Mutations at the interface of a nanobody with glutaredoxin

An arginine on a helix of the target, glutaredoxin, met the CDR3 backbone of the starting nanobody, while a nearby glutamate faced CDR2. All structures and binding outcomes described here were computed, and none came from an experiment.

Target sequence: MSQVVVYSSDWCPYCMRAKALLEKKGVAFEEIKVDGKPQVRAEMAQKAGRTSVPQIWIGTRHIGGCDDLFALERAGKLDALLSA

Starting nanobody: QVQLVESGGGLVQAGGSLRLSCAASGLADDDYVPAWFRRAPGKEREFVAAISWLGTLIYYADSVKGRFTISRDHAKNTVSLQMNSLRPEDTAVYYCAAILIYPEDDNSDLDDIIYWGQGTRVTVSA

This is the structural model for those sequences.
Amino acid sequence: MSQVVVYSSDWCPYCMRAKALLEKKGVAFEEIKVDGKPQVRAEMAQKAGRTSVPQIWIGTRHIGGCDDLFALERAGKLDALLSA
Amino acid sequence: QVQLVESGGGLVQAGGSLRLSCAASGLADDDYVPAWFRRAPGKEREFVAAISWLGTLIYYADSVKGRFTISRDHAKNTVSLQMNSLRPEDTAVYYCAAILIYPEDDNSDLDDIIYWGQGTRVTVSA
Repeated sequence: MSQVVVYSSDWCPYCMRAKALLEKKGVAFEEIKVDGKPQVRAEMAQKAGRTSVPQIWIGTRHIGGCDDLFALERAGKLDALLSA
Repeated sequence: QVQLVESGGGLVQAGGSLRLSCAASGLADDDYVPAWFRRAPGKEREFVAAISWLGTLIYYADSVKGRFTISRDHAKNTVSLQMNSLRPEDTAVYYCAAILIYPEDDNSDLDDIIYWGQGTRVTVSA
């Protein structure tokens, strides 16, 4: 069972969309808010290679943002990653 | 076709309450995250509240926490915003929004995944 981590901000439709998918699959995730936290945002940018939210990890695997998560879902690959 | 129709706006004294409602059509109840935004005179549109389909993820802007409550009625495919302890700073046009969850198109642009209502005006007099 892989740990899911989502970096997000409060106003972020893509973040809400990504989290809604995880909710519908019954997946628990750790949410790390970046609002008002420049050190946390810098940590995300360094780990992800990107400055935008959301950024999603499943275990040690960096999935990417909302579009990347949904691409895996459309390809039928997300469930296997979540259960690995 | 997707339509979002807001209602419940109006004029109210500071300290008072209003309940906004948004009826969605053309969207399945579980295909979107409903949200409320507002635009005050001379300002940009700002986020107010959102609620996930199961209701386990509920979001509020800091300026409205403890005063506003978002809820949804799955049977009627509606979302409501209960606004209590209103302040003159809450004066704005309030917009219902629907953020699509399921990708059926290329959806790389934010404007392609959010549907907006026409807005309902709320005026809070001192």

Residues are numbered sequentially along each chain, not by an antibody scheme. Each candidate was made from the best design so far, and its mutations were carried forward only where stated.

With Gly55 to His in CDR2, binding was expected to match that of the starting design. Both residues only grazed target Glu23, suggesting that the added ring had little to engage.

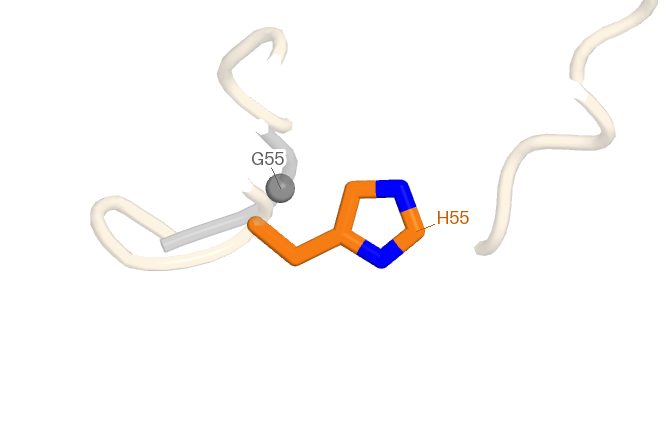
Gly55 to His is shown with the old residue gray and the new orange; target residues, blue in close-ups, were too distant to draw. In every panel, a dashed line is a polar contact in that particular model; only those that persist from model to model count as bonds in the text.

A candidate combining Asp30 to Ile with Tyr59 to Leu was predicted to bind less strongly. Binder Asp30 had formed a salt bridge with target Lys24, and Tyr59 had lain against target Met16 and Lys19, hydrogen bonding to the latter. The candidate could not be placed reliably, so its new contacts were unknown.

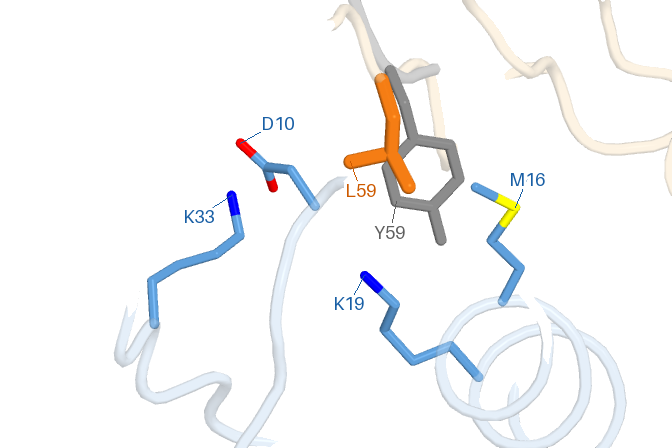
Tyr59 to Leu is shown with target Asp10, Met16, Lys19 and Lys33.

Leu57 to Met with Tyr59 to Pro left modelled binding about level. Methionine kept contact with target Lys19 and Glu23 but not Phe29, while proline gave up the tyrosine's contacts and merely brushed target Asp10. The contacts did not explain why these losses were tolerated.

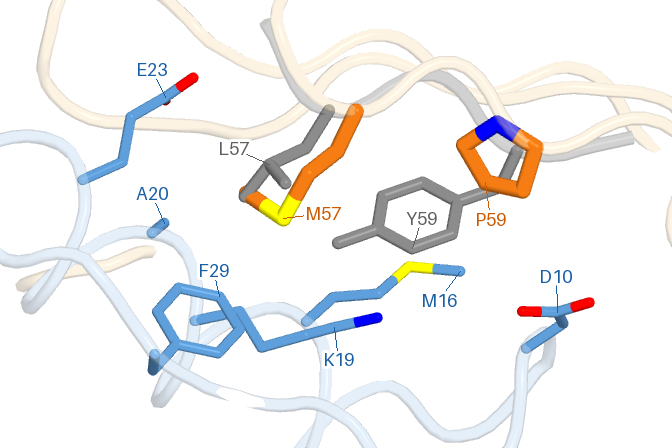
Leu57 to Met and Tyr59 to Pro are shown with target Asp10, Met16, Lys19, Glu23 and Phe29.

Val33 to Ile in CDR1 was predicted to enhance affinity and was carried forward. Valine had scarcely reached target Met16 and Ala20, whereas isoleucine, one carbon larger, rested against both. The gain probably came from better filling of this nonpolar patch.

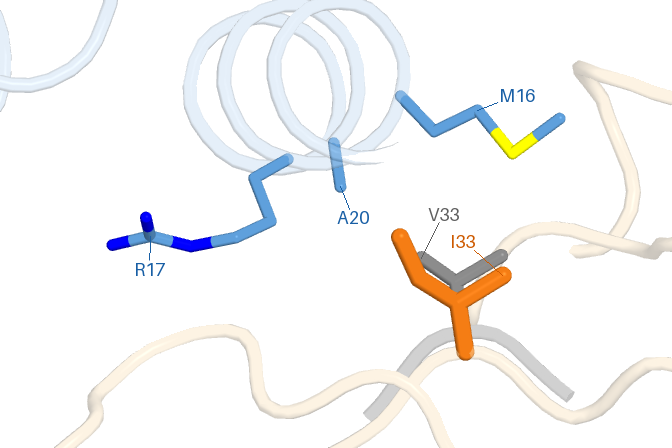
Val33 to Ile is shown with target Met16, Arg17 and Ala20.

The computed effect of Leu100 to Trp with Ile113 to Leu was unfavorable. Leu113 kept contact with target Tyr14 and added Arg17, but Trp100 lost the backbone hydrogen bond to that arginine. The bulky ring may have displaced the CDR3 backbone.

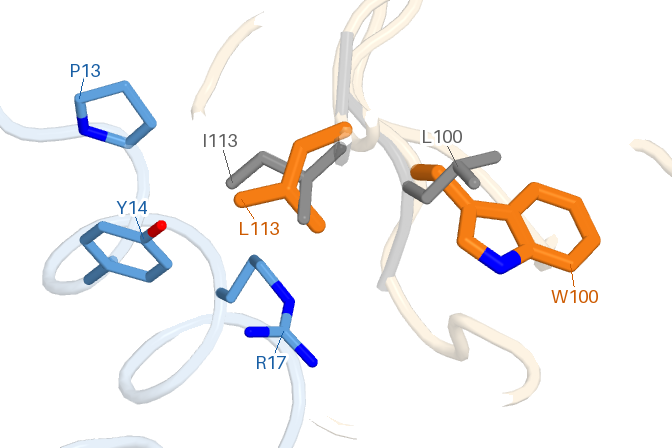
Leu100 to Trp and Ile113 to Leu are shown with target Pro13, Tyr14 and Arg17.

Ser52 to His with Pro103 to Tyr greatly weakened the predicted interaction. The serine had hydrogen bonded to target Glu23, and the proline had leaned on target Arg17. No dependable model of the complex emerged, so neither larger side chain could be singled out.

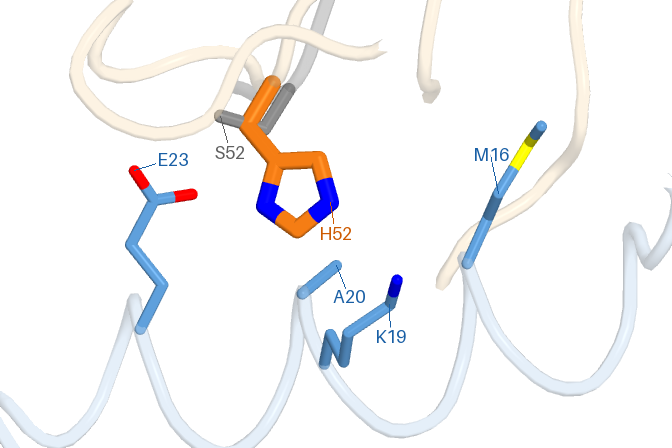
Ser52 to His is shown with target Met16, Lys19, Ala20 and Glu23.

For Tyr59 to Met with Ser108 to Met, binding was expected to be weaker than that of the best design so far. Binder Met59 retained target Met16 but lost Lys19, and Met108 lacked the serine's backbone hydrogen bond to target Tyr14. Polar contacts with target Glu23 and Lys24 also disappeared elsewhere, so the cost may have been spread across the interface.

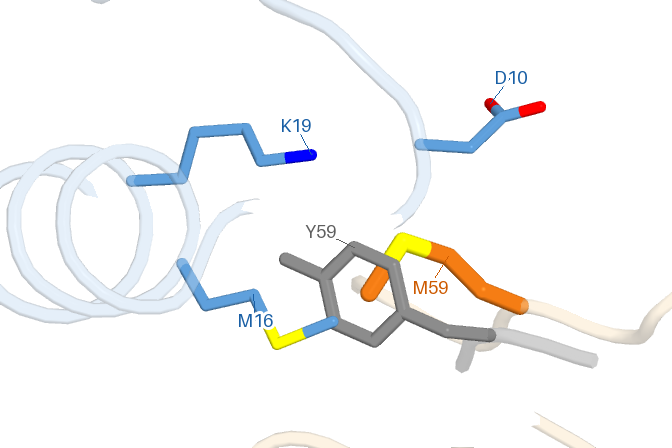
Tyr59 to Met is shown with target Asp10, Met16 and Lys19.

The candidate with Ile101 to Gln and Asp106 to Glu was predicted to bind more strongly, and both mutations were kept. Gln101 preserved the backbone hydrogen bond to target Arg17 and the contact with Phe70, traded packing on Ala20 for Arg17, and added a hydrogen bond to the arginine's backbone. The longer Glu106 formed salt bridges with target Arg17 and Arg74, where aspartate had reached only Arg74. Fuller engagement of Arg17 was a plausible shared cause.

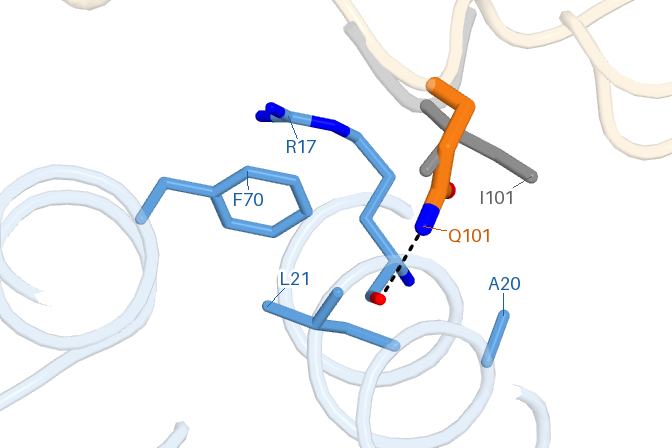
Ile101 to Gln is shown with target Arg17, Ala20, Leu21 and Phe70.

Gln101 to Ile with Leu110 to Glu gave looser modelled binding. The reversion removed the side-chain hydrogen bond to the backbone of target Arg17. Glu110 still touched target Pro13 but exchanged packing on Tyr14 for a backbone hydrogen bond, bringing a charge to a largely nonpolar surface. Either change could have contributed.

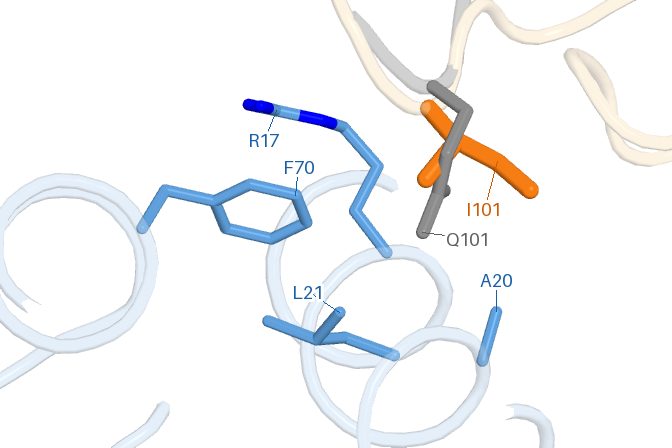
Gln101 to Ile is shown with target Arg17, Ala20, Leu21 and Phe70.

Thr56 to Ile with Ile99 to Leu was predicted to reduce affinity sharply. Lacking a hydroxyl, Ile56 lost the side-chain hydrogen bond to target Glu23, although the backbone bond remained. Leu99 kept target Pro13 and Arg17 but lost Trp11. Depriving the glutamate of a polar partner may account for part of the drop.

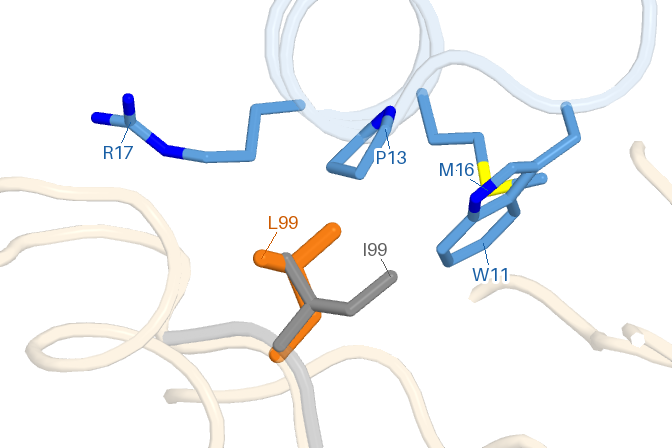
Ile99 to Leu is shown with target Trp11, Pro13, Met16 and Arg17.

Ala50 to Leu with Gly55 to Val had an unfavorable computed effect. Leucine touched target Met16 as alanine had, and valine remained marginal to target Glu23. The cost may have been indirect, since binder Phe47 lost target Met16, Gln101 lost packing on target Arg17, and Asp30 lost its salt bridge.

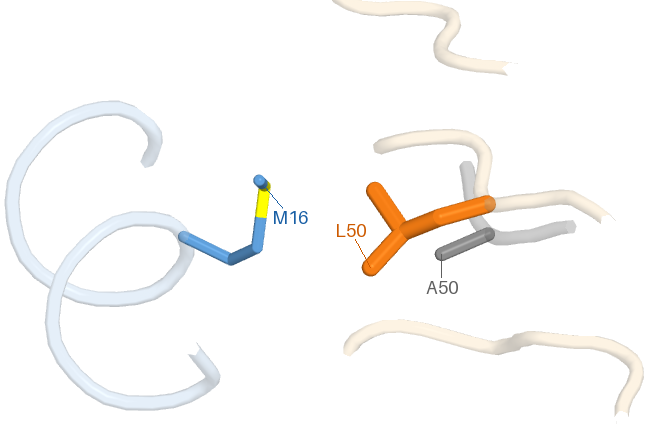
Ala50 to Leu is shown with target Met16.

Ala50 to Trp with Trp53 to Tyr strengthened the predicted interaction, and this candidate became the best design so far. Trp50 extended across target Met16 to Lys19, while position 53 stayed peripheral. Binder Gly55 and Tyr59 gained hydrogen bonds to target Glu23 and Glu31, respectively, although the Asp30 salt bridge and some packing were lost. The broad indole plausibly suited the long methionine and lysine side chains, but its effect was not isolated.

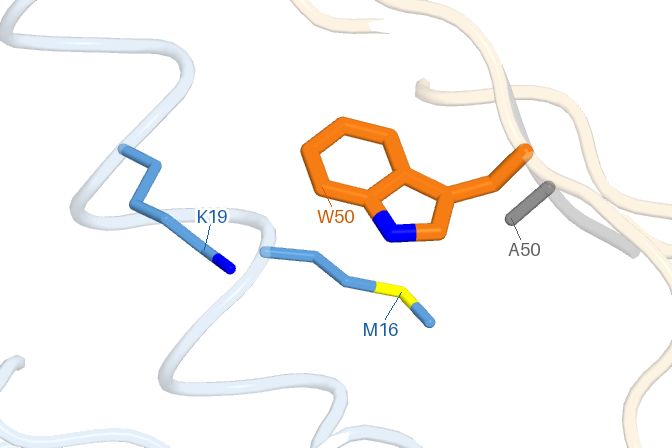
Ala50 to Trp is shown with target Met16 and Lys19.

With Trp50 to Val and Ile99 to Asn, weaker binding was expected. Valine reached target Met16 but not Lys19. Asparagine hydrogen bonded to the backbone of target Pro13 but left Arg17, and binder Gln101 lost its backbone bond to Arg17 and its contact with target Phe70. The new bond apparently did not offset these losses.

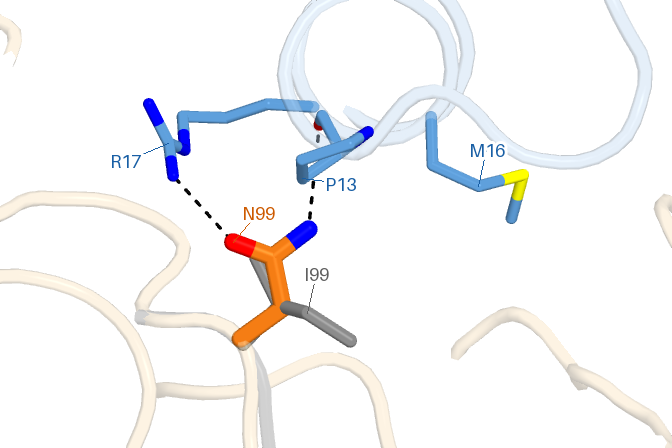
Ile99 to Asn is shown with target Pro13, Met16 and Arg17.

A candidate carrying Trp50 to Ala and Gln101 to Leu was predicted to bind less strongly. Alanine fell short of target Lys19. Leucine matched the glutamine's packing on target Arg17 and Phe70, but its side chain could not hydrogen bond. Salt bridges from binder Asp30 and Asp31 to target Lys24 appeared, seemingly without compensating.

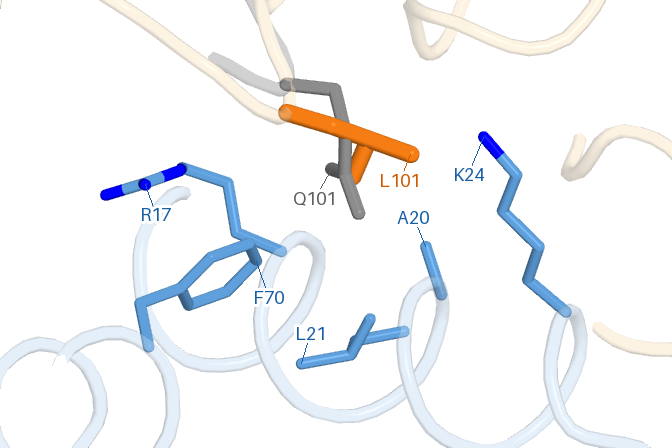
Gln101 to Leu is shown with target Arg17, Ala20, Leu21, Lys24 and Phe70.

Leu54 to Tyr with Thr56 to Val loosened modelled binding. Tyrosine kept the contacts with target Glu23 and added Lys24. Valine, similar in shape to threonine, lost the side-chain hydrogen bond to Glu23, which again suggested a role for the hydroxyl.

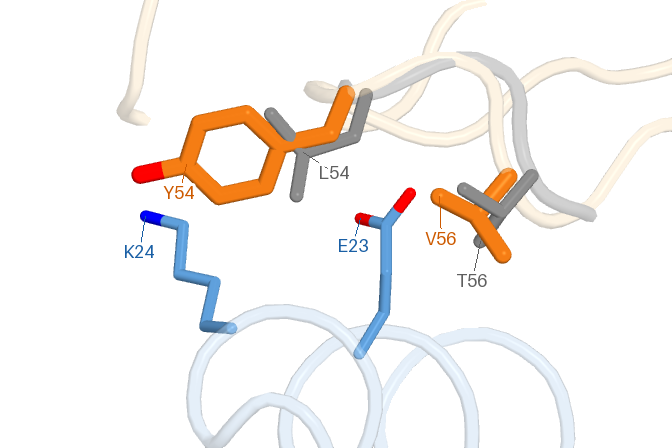
Leu54 to Tyr and Thr56 to Val are shown with target Glu23 and Lys24.

Ile33 to Arg with Ile99 to Val was predicted to reduce affinity greatly. Binder Arg33 retained target Ala20 but lost Met16 and Arg17, whereas Val99 kept its contacts and added Met16. Lost packing and a positive charge near target Arg17 were plausible causes, though the mutations were not separated.

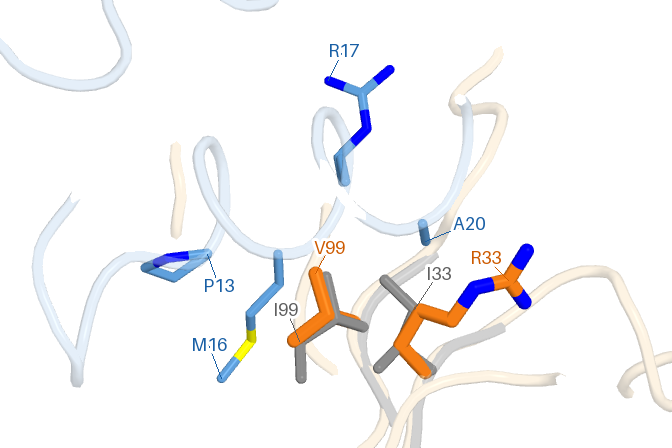
Ile33 to Arg and Ile99 to Val are shown with target Pro13, Met16, Arg17 and Ala20.

The best design overall carried Val33 to Ile, Ala50 to Trp, Trp53 to Tyr, Ile101 to Gln and Asp106 to Glu. It was predicted to bind far better than the starting nanobody, with moderate confidence in the modelled interface.

Final nanobody: QVQLVESGGGLVQAGGSLRLSCAASGLADDDYIPAWFRRAPGKEREFVAWISYLGTLIYYADSVKGRFTISRDHAKNTVSLQMNSLRPEDTAVYYCAAILQYPEDENSDLDDIIYWGQGTRVTVSA

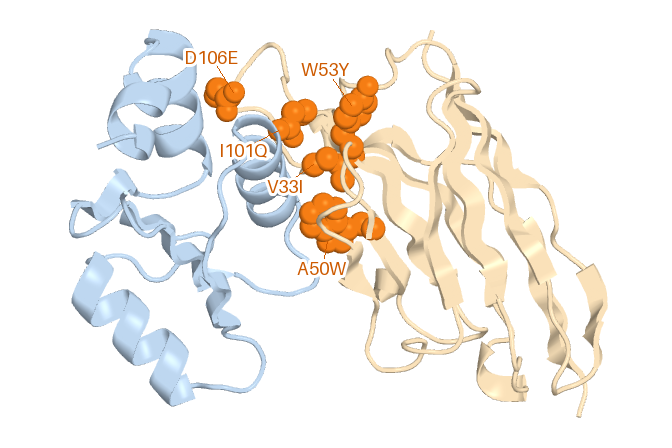
The final complex is shown with the target pale blue, the binder pale orange and the mutated side chains as orange spheres.

The predictions favored a binder that covered target Met16, Ala20 and Lys19 with nonpolar side chains, namely isoleucine at position 33 and tryptophan at 50. Around target Arg17 they favored an amide at 101, a long acidic side chain at 106 that also reached Arg74, and retention of Ile99 and Leu100. Target Glu23 was best met by the small hydroxyl side chains of binder Ser52 and Thr56, and target Pro13 and Tyr14 by the nonpolar Leu110. The predictions disfavored candidates with arginine at 33, glutamate at 110, a nonpolar replacement at 56, or bulky rings at 52, 100 and 103, and extra contact with target Lys24 was no guarantee of improvement. Only the gain from Ile33 was isolated, so the other preferences rest on paired mutations.